# Mutating a nanobody against a Sphingopyxis adhesin-like protein

The target was the surface-adhesin protein E-like domain-containing protein from Sphingopyxis sp. QXT-31.

Target sequence: MRAMMGMLAIAGAFGMAVPAMAQDWTFVTESDAGSVHYYDSASLKRSGGKVTFWSREDARNADVEDDYPLVSDALEEIDCAADKLRLIEIVDRDDQYQEVERFDFRSEVVWNAIAPNTVAASKRSAVCK

Starting nanobody, numbered sequentially along the chain: EVQLVESGGGLVQPGGSLRLSCAASGFTISGYPMSWVRQAPGKGLEWVSYIIERFGSINYADSVKGRFTISRDNSKNTLYLQMNSLRAEDTASYYCARLKSSPYTYDVWGQGTLVTVSS

In silico complex, binder last:
């Protein structure tokens, strides 16, 4: 009977190596003002009919006011069955993707209905499959 | 240079309605999370509602859900609070405020508008 202890320790360490982490910004839609919206398909986490993901708005070429955020990332959750969305966190970034401002909504769990013909509706269609 | 100016407060009977306005200058409200906050006489500040236009996110305190509606008109750079089915407990000074880092942290405040609900 071979000793498994040495092989298990080696296999366990290699077999439990950190999963490959990548951002994969997938196009969702462009707003009328010219903001381009994406979601990070590598960030998708599904549980109990809900999906959590990072989204991005790139407004650098949009018709918006000067104080409008250049890039915004948001951690969002969609309840696909209830057709509702909540916002968990926002990170506003400069044109070099550095954090300028952060908003944290984890102290409040608020679900909003997803209106038709909105960017939120396009995100729902992309992530609720 | 950044200002918020509330208006529309007044005396109203229980069950009545009022619409508060908050005119913003020096910044664009659609780019910022915005809130309504109130202070009843002799009491602390109570958050009422927020809106995050960029994400279509709206929230209300349980005490006002179903009776109050937050909205904005971006062409007028103005935030609104429609208050229906008013109760004596809604008597307060109402402030609009710009959120900074959380739903309860604010960096710009208006001067407030008084709402009195009384028979």
């Amino acid at each position: 009977m071979r000793a498994m202890m040495g092989m298990l320790a080696i296999a366990g360490a290699f077999g439990m190596a950190v999963p490959a982490m990548a951002q994969d910004w997938t196009f969702v839609t462009e707003s009328d003002a010219g903001s381009v919206h994406y979601y990070d398909s590598a960030s998708l986490k599904r549980s109990g009919g809900k999906v959590t993901f990072w989204s991005r708005e790139d407004a650098r070429n949009a018709d918006v006011e000067d104080d409008y955020p250049l890039v915004s990332d948001a951690l969002e959750e969609i309840d696909c069955a209830a057709d509702k969305l909540r916002l968990i966190e926002i990170v506003d970034r400069d044109d070099q993707y550095q954090e300028v401002e952060r908003f944290d909504f984890r102290s409040e769990v608020v679900w909003n209905a997803i209106a038709p013909n909105t960017v939120a509706a396009s995100k729902r269609s992309a992530v609720c499959k | 240079e950044v200002q918020l100016v509330e208006s529309g407060g007044g005396l109203v009977q229980p069950g009545g309605s009022l619409r508060l306005s908050c005119a913003a200058s020096g910044f664009t409200i659609s780019g910022y999370p915005m809130s309504w906050v109130r202070q009843a006489p002799g009491k602390g500040l109570e958050w009422v509602s927020y809106i995050i236009e960029r994400f279509g996110s709206i929230n209300y305190a349980d005490s006002v859900k179903g009776r109050f509606t937050i909205s904005r008109d971006n062409s007028k750079n103005t935030l609104y609070l429609q208050m229906n089915s008013l109760r004596a407990e809604d008597t307060a000074s109402y402030y609009c405020a710009r959120l900074k880092s959380s739903p309860y942290t604010y960096d710009v405040w208006g001067q407030g508008t008084l709402v009195t609900v009384s028979s």

All structures and changes in binding here were computed, and none was measured in the laboratory.

## 1. K to Y at position 100

Mutating K to Y at position 100, in CDR3, sharply reduced predicted binding. The lysine had only grazed target E101, R102 and F103, yet the tyrosine candidate could not be placed reliably. Losing a positive charge near the acidic E101 may have mattered.

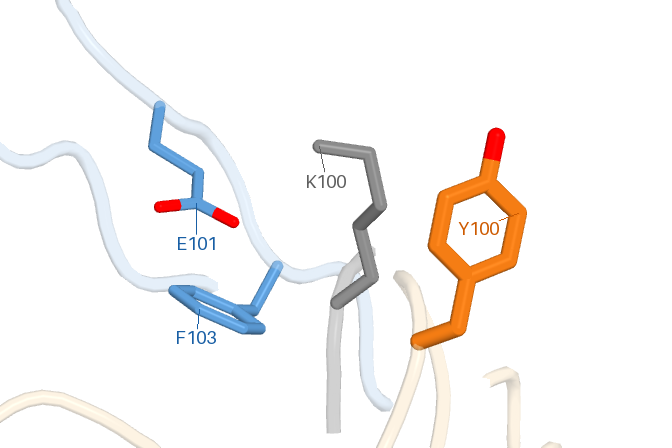
K to Y at position 100, with the old side chain gray, the new one orange, and target E101 and F103 blue. Each close-up shows one of several predicted models, with close polar atoms joined by dashes; only those that persist from model to model count as bonds in the text.

## 2. P to A at position 33

With P to A at position 33, in CDR1, predicted binding was greatly reduced. The proline had rested against target F103, and the alanine candidate had no dependable binding mode. The ring probably supplied both a nonpolar surface and backbone rigidity.

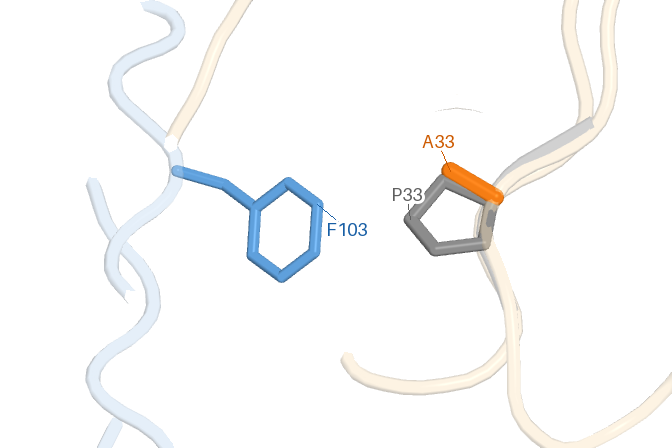
P to A at position 33, overlaid on the parent's pose beside target F103.

## 3. I to G at position 58

The mutation of I to G at position 58, in CDR2, left predicted binding much reduced. The parent's backbone here hydrogen-bonded to target N112. Glycine could in principle do the same, but no convincing complex emerged, suggesting that the branched side chain had held the backbone in shape.

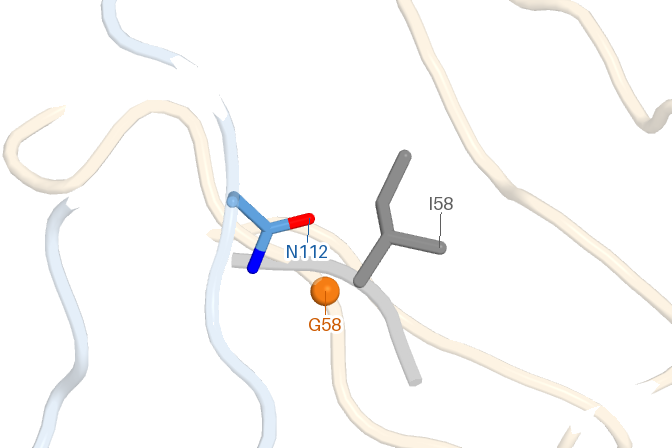
I to G at position 58, near target N112.

## 4. Y to I at position 104

After Y to I at position 104, in CDR3, predicted binding was essentially unchanged, and the parent was retained. The tyrosine had leaned on target E108 and hydrogen-bonded to it, whereas isoleucine scarcely reached it. The tyrosine's bond apparently brought little net benefit.

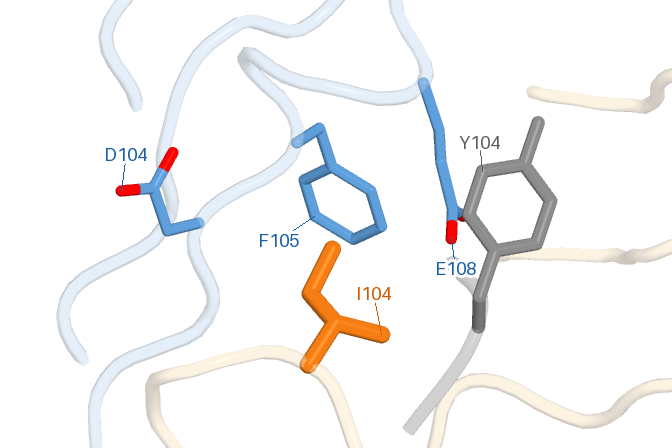
Y to I at position 104, with the parent overlaid on the new pose near target D104, F105 and E108.

## 5. L to K at position 99

Changing L to K at position 99, in CDR3, reduced predicted binding. Leucine had lightly touched target F103 and F105, while lysine left the nanobody's placement uncertain. A charge was probably unwelcome beside those aromatic rings.

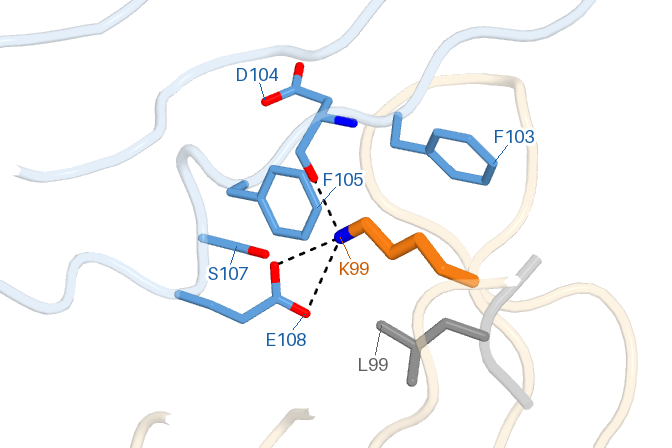
L to K at position 99, with target residues including F103 and F105.

## 6. N to E at position 59

The candidate carrying N to E at position 59, in CDR2, showed strongly reduced predicted binding. Asparagine had sat against target V110, and glutamate gave no trustworthy arrangement. Repulsion from the nearby target E108 was a plausible cause.

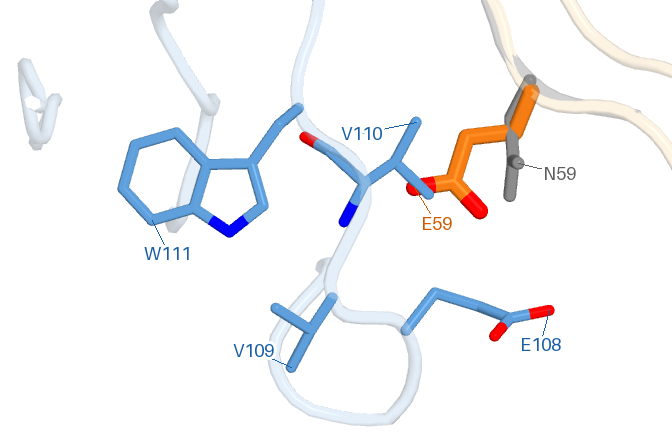
N to E at position 59, superposed on the parent's pose beside target E108 through W111.

## 7. K to W at position 100

When K was mutated to W at position 100, predicted binding was severely reduced. Lysine's glancing contacts with target E101 through F103 gave way to an unreliable complex. Both aromatic replacements had now failed, hinting that this site needed the lysine's charge or its slender flexibility.

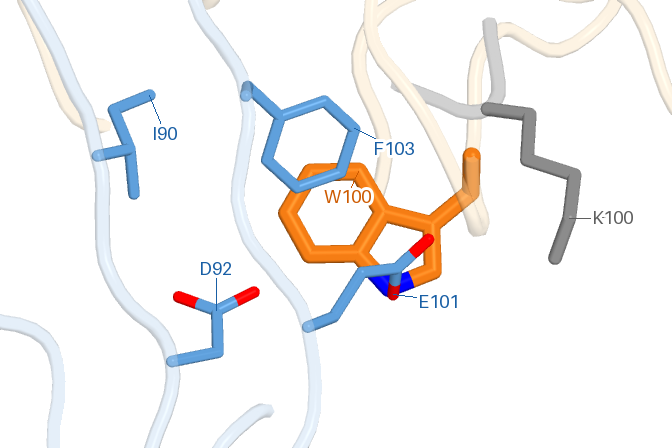
K to W at position 100, laid over the parent's pose with target I90, D92, E101 and F103.

## 8. Y to H at position 104

Mutating Y to H at position 104 improved predicted binding, and this candidate became the parent. Histidine kept both the hydrogen bond and the close fit with target E108, and binder N59 gained a hydrogen bond to the same glutamate. Since isoleucine had been neutral, removing tyrosine was not enough; a compact polar ring seemed to suit this acidic neighbor.

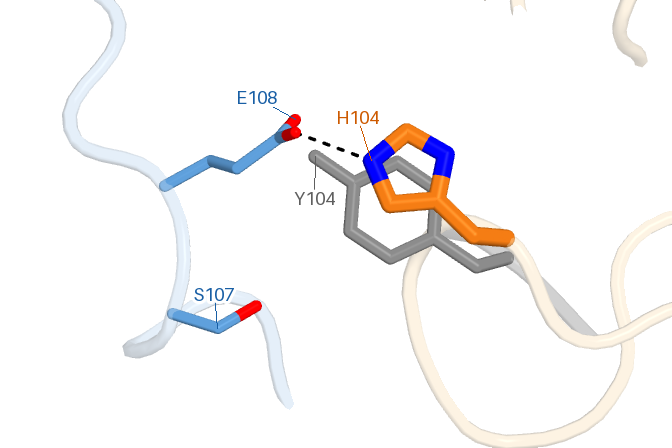
Y to H at position 104, beside target S107 and E108.

## 9. G to A at position 56

With G to A at position 56, in CDR2, predicted binding improved, and the mutation was carried forward. Alanine, like glycine, merely brushed target N112. New packing appeared elsewhere: binder Y50 against target E108, binder S57 against target L87, and binder L99 against target F105. The methyl group may have restricted the loop and helped the whole face settle.

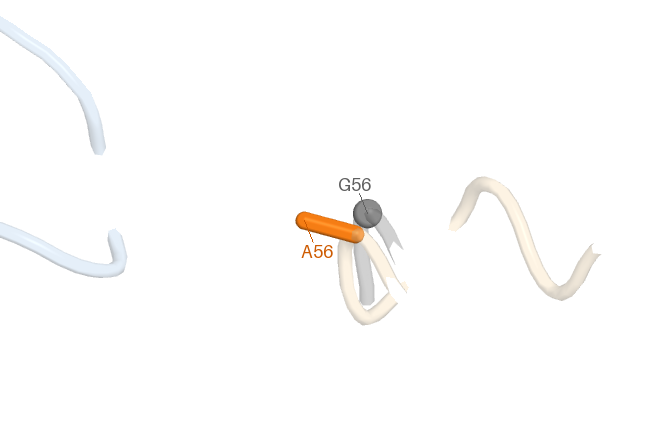
G to A at position 56, with no target residue close enough to draw.

## 10. N to Y at position 59

Changing N to Y at position 59 greatly reduced predicted binding. Tyrosine still lay against target V110, but the hydrogen bond to target E108 disappeared, as did the packing of binder S57 against target L87. Together with the glutamate result, this suggested a need for a small, neutral hydrogen-bond donor.

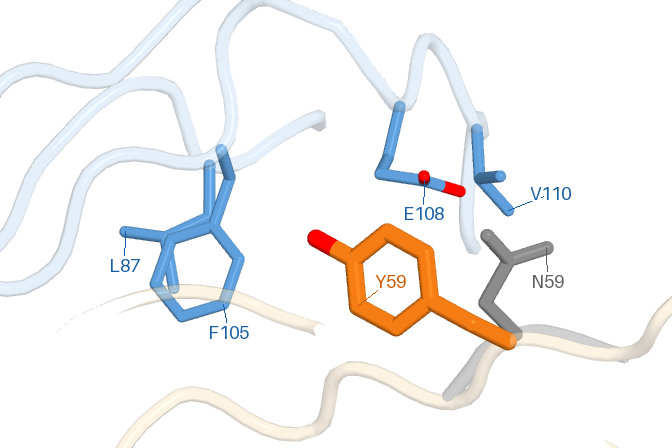
N to Y at position 59, among target L87, F105, E108 and V110.

## 11. Y to I at position 50

After Y to I at position 50, in CDR2, predicted binding was sharply reduced. Tyrosine had spanned target F105 and E108, whereas isoleucine made no lasting contact. The binder also lost the N59 hydrogen bond to target E108, the K100 salt bridge to target E101, and the S101 backbone bond to target D104.

Binder S57 gained a hydrogen bond to target N112, and binder L99 settled against target F103, but these did not compensate. The aromatic ring probably helped seat CDR2 and CDR3 together.

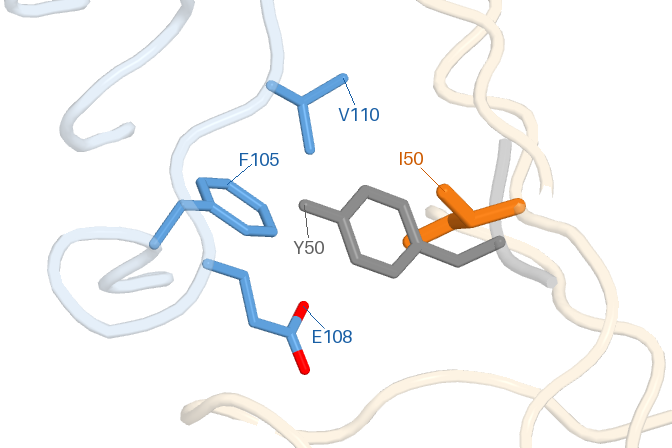
Y to I at position 50, facing target F105, E108 and V110.

## 12. R to N at position 54

The mutation of R to N at position 54, in CDR2, left predicted binding heavily reduced. Arginine had lain along target Y68 and P69, hydrogen-bonded to target S72 and formed a salt bridge with target D92. Asparagine instead hydrogen-bonded to target E57 and Y68. Binder F55 gained packing against target S72, while binder Y50 lost its packing against target E108. A short amide apparently could not replace arginine's reach and charge.

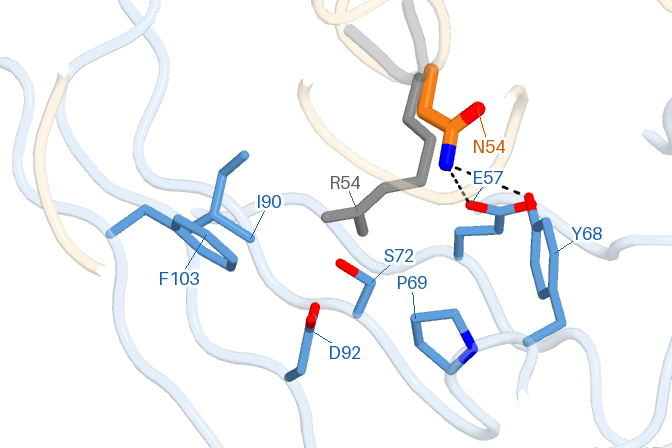
R to N at position 54, with target residues including E57, Y68, P69, S72 and D92.

## 13. L to I at position 99

For L to I at position 99, predicted binding was improved, giving a new parent. Leucine had by now been pressing on target F105, whereas isoleucine only skimmed target F103 and F105, so the contacts did not explain the gain. Branching nearer the backbone may have steadied the base of CDR3.

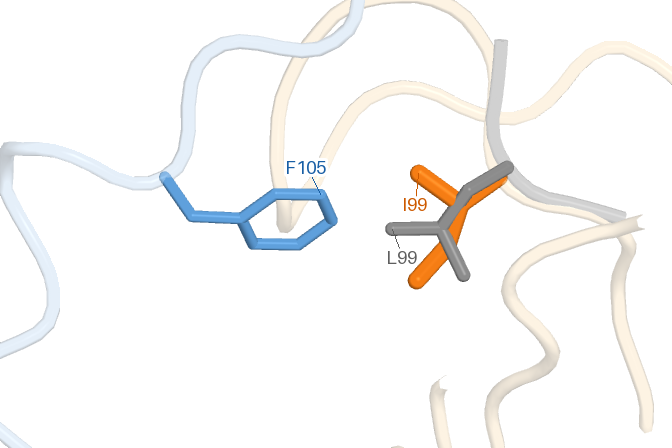
L to I at position 99, next to target F105.

## 14. Y to H at position 32 and S to G at position 101

This candidate combined Y to H at position 32, in CDR1, with S to G at position 101, in CDR3. Predicted binding improved, and both mutations were kept. The tyrosine had made marginal contact with target D67 and E101, and histidine had no consistent partner. Glycine preserved serine's main-chain hydrogen bond to the backbone of target D104. These contacts offered no clear explanation, and neither mutation could be credited alone.

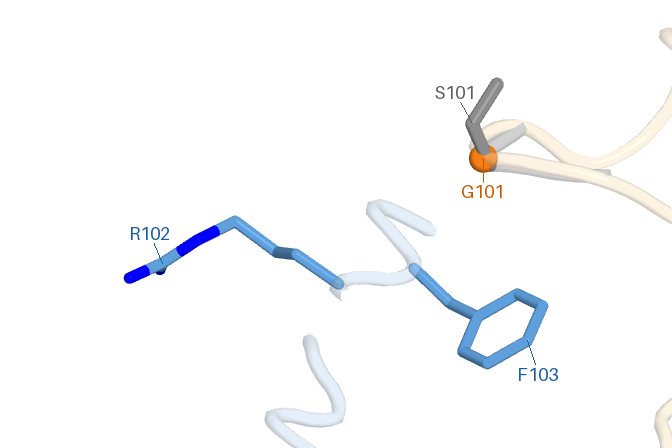
S to G at position 101, near target R102 and F103.

## 15. Y to P at position 50

Mutating Y to P at position 50 greatly reduced predicted binding. Proline gave up the packing against target F105 and E108 and found no stable substitute. Although binder H104 gained packing against target E108, binder N59 lost its hydrogen bond there, and binder P33 and S57 lost their packing against target F105 and L87, respectively. As with isoleucine, the missing aromatic ring was the likely cause, and proline may also have strained the backbone.

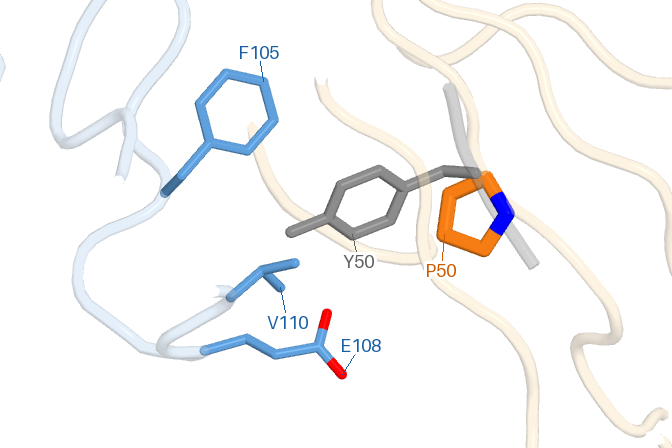
Y to P at position 50, opposite target F105, E108 and V110.

## The best design

Candidate 14 was the best overall, with a confidently modelled interface and predicted binding greatly improved over the start. It carried Y to H at position 32, G to A at position 56, L to I at position 99, S to G at position 101 and Y to H at position 104.

Final sequence: EVQLVESGGGLVQPGGSLRLSCAASGFTISGHPMSWVRQAPGKGLEWVSYIIERFASINYADSVKGRFTISRDNSKNTLYLQMNSLRAEDTASYYCARIKGSPHTYDVWGQGTLVTVSS

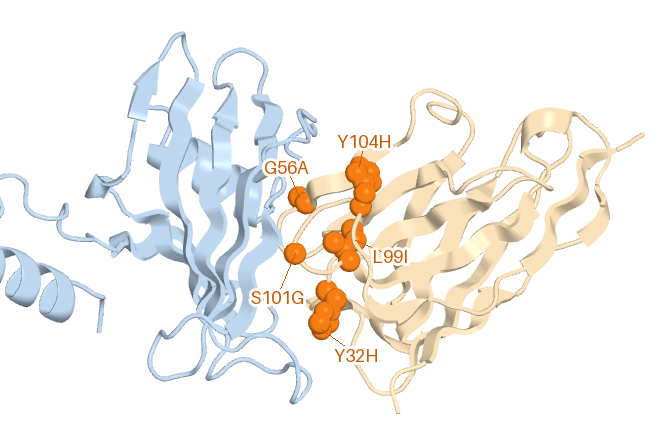
The final complex, with the target pale blue, the binder pale orange and the mutated side chains as orange spheres.

## What this target wants from a binder

The predictions favored nonpolar cover for the target's hydrophobic patch. Binder P33, Y50, I52 and P103 gathered around target F105, with P33 also meeting target F103, while binder F55 covered target A74, L87 and I90. Of these binder positions, only 33 and 50 were mutated, and they preferred proline and tyrosine, respectively.

Around that patch, the predictions favored positive charges and hydrogen-bond donors facing acidic residues: binder R54 for target D92, binder K100 for target E101, and binder N59 and H104 for target E108. Binder T28, never varied, bonded to target D67, and the backbones of binder I58 and G101 engaged target N112 and D104. Alanine at binder position 56 and isoleucine at 99 helped despite little direct contact.

The changes to avoid in the binder, as modelled, were aromatics at 100, lysine at 99, an acid or a bulky ring at 59, glycine at 58, a short neutral side chain at 54, and loss of the proline at 33 or the aromatic ring at 50.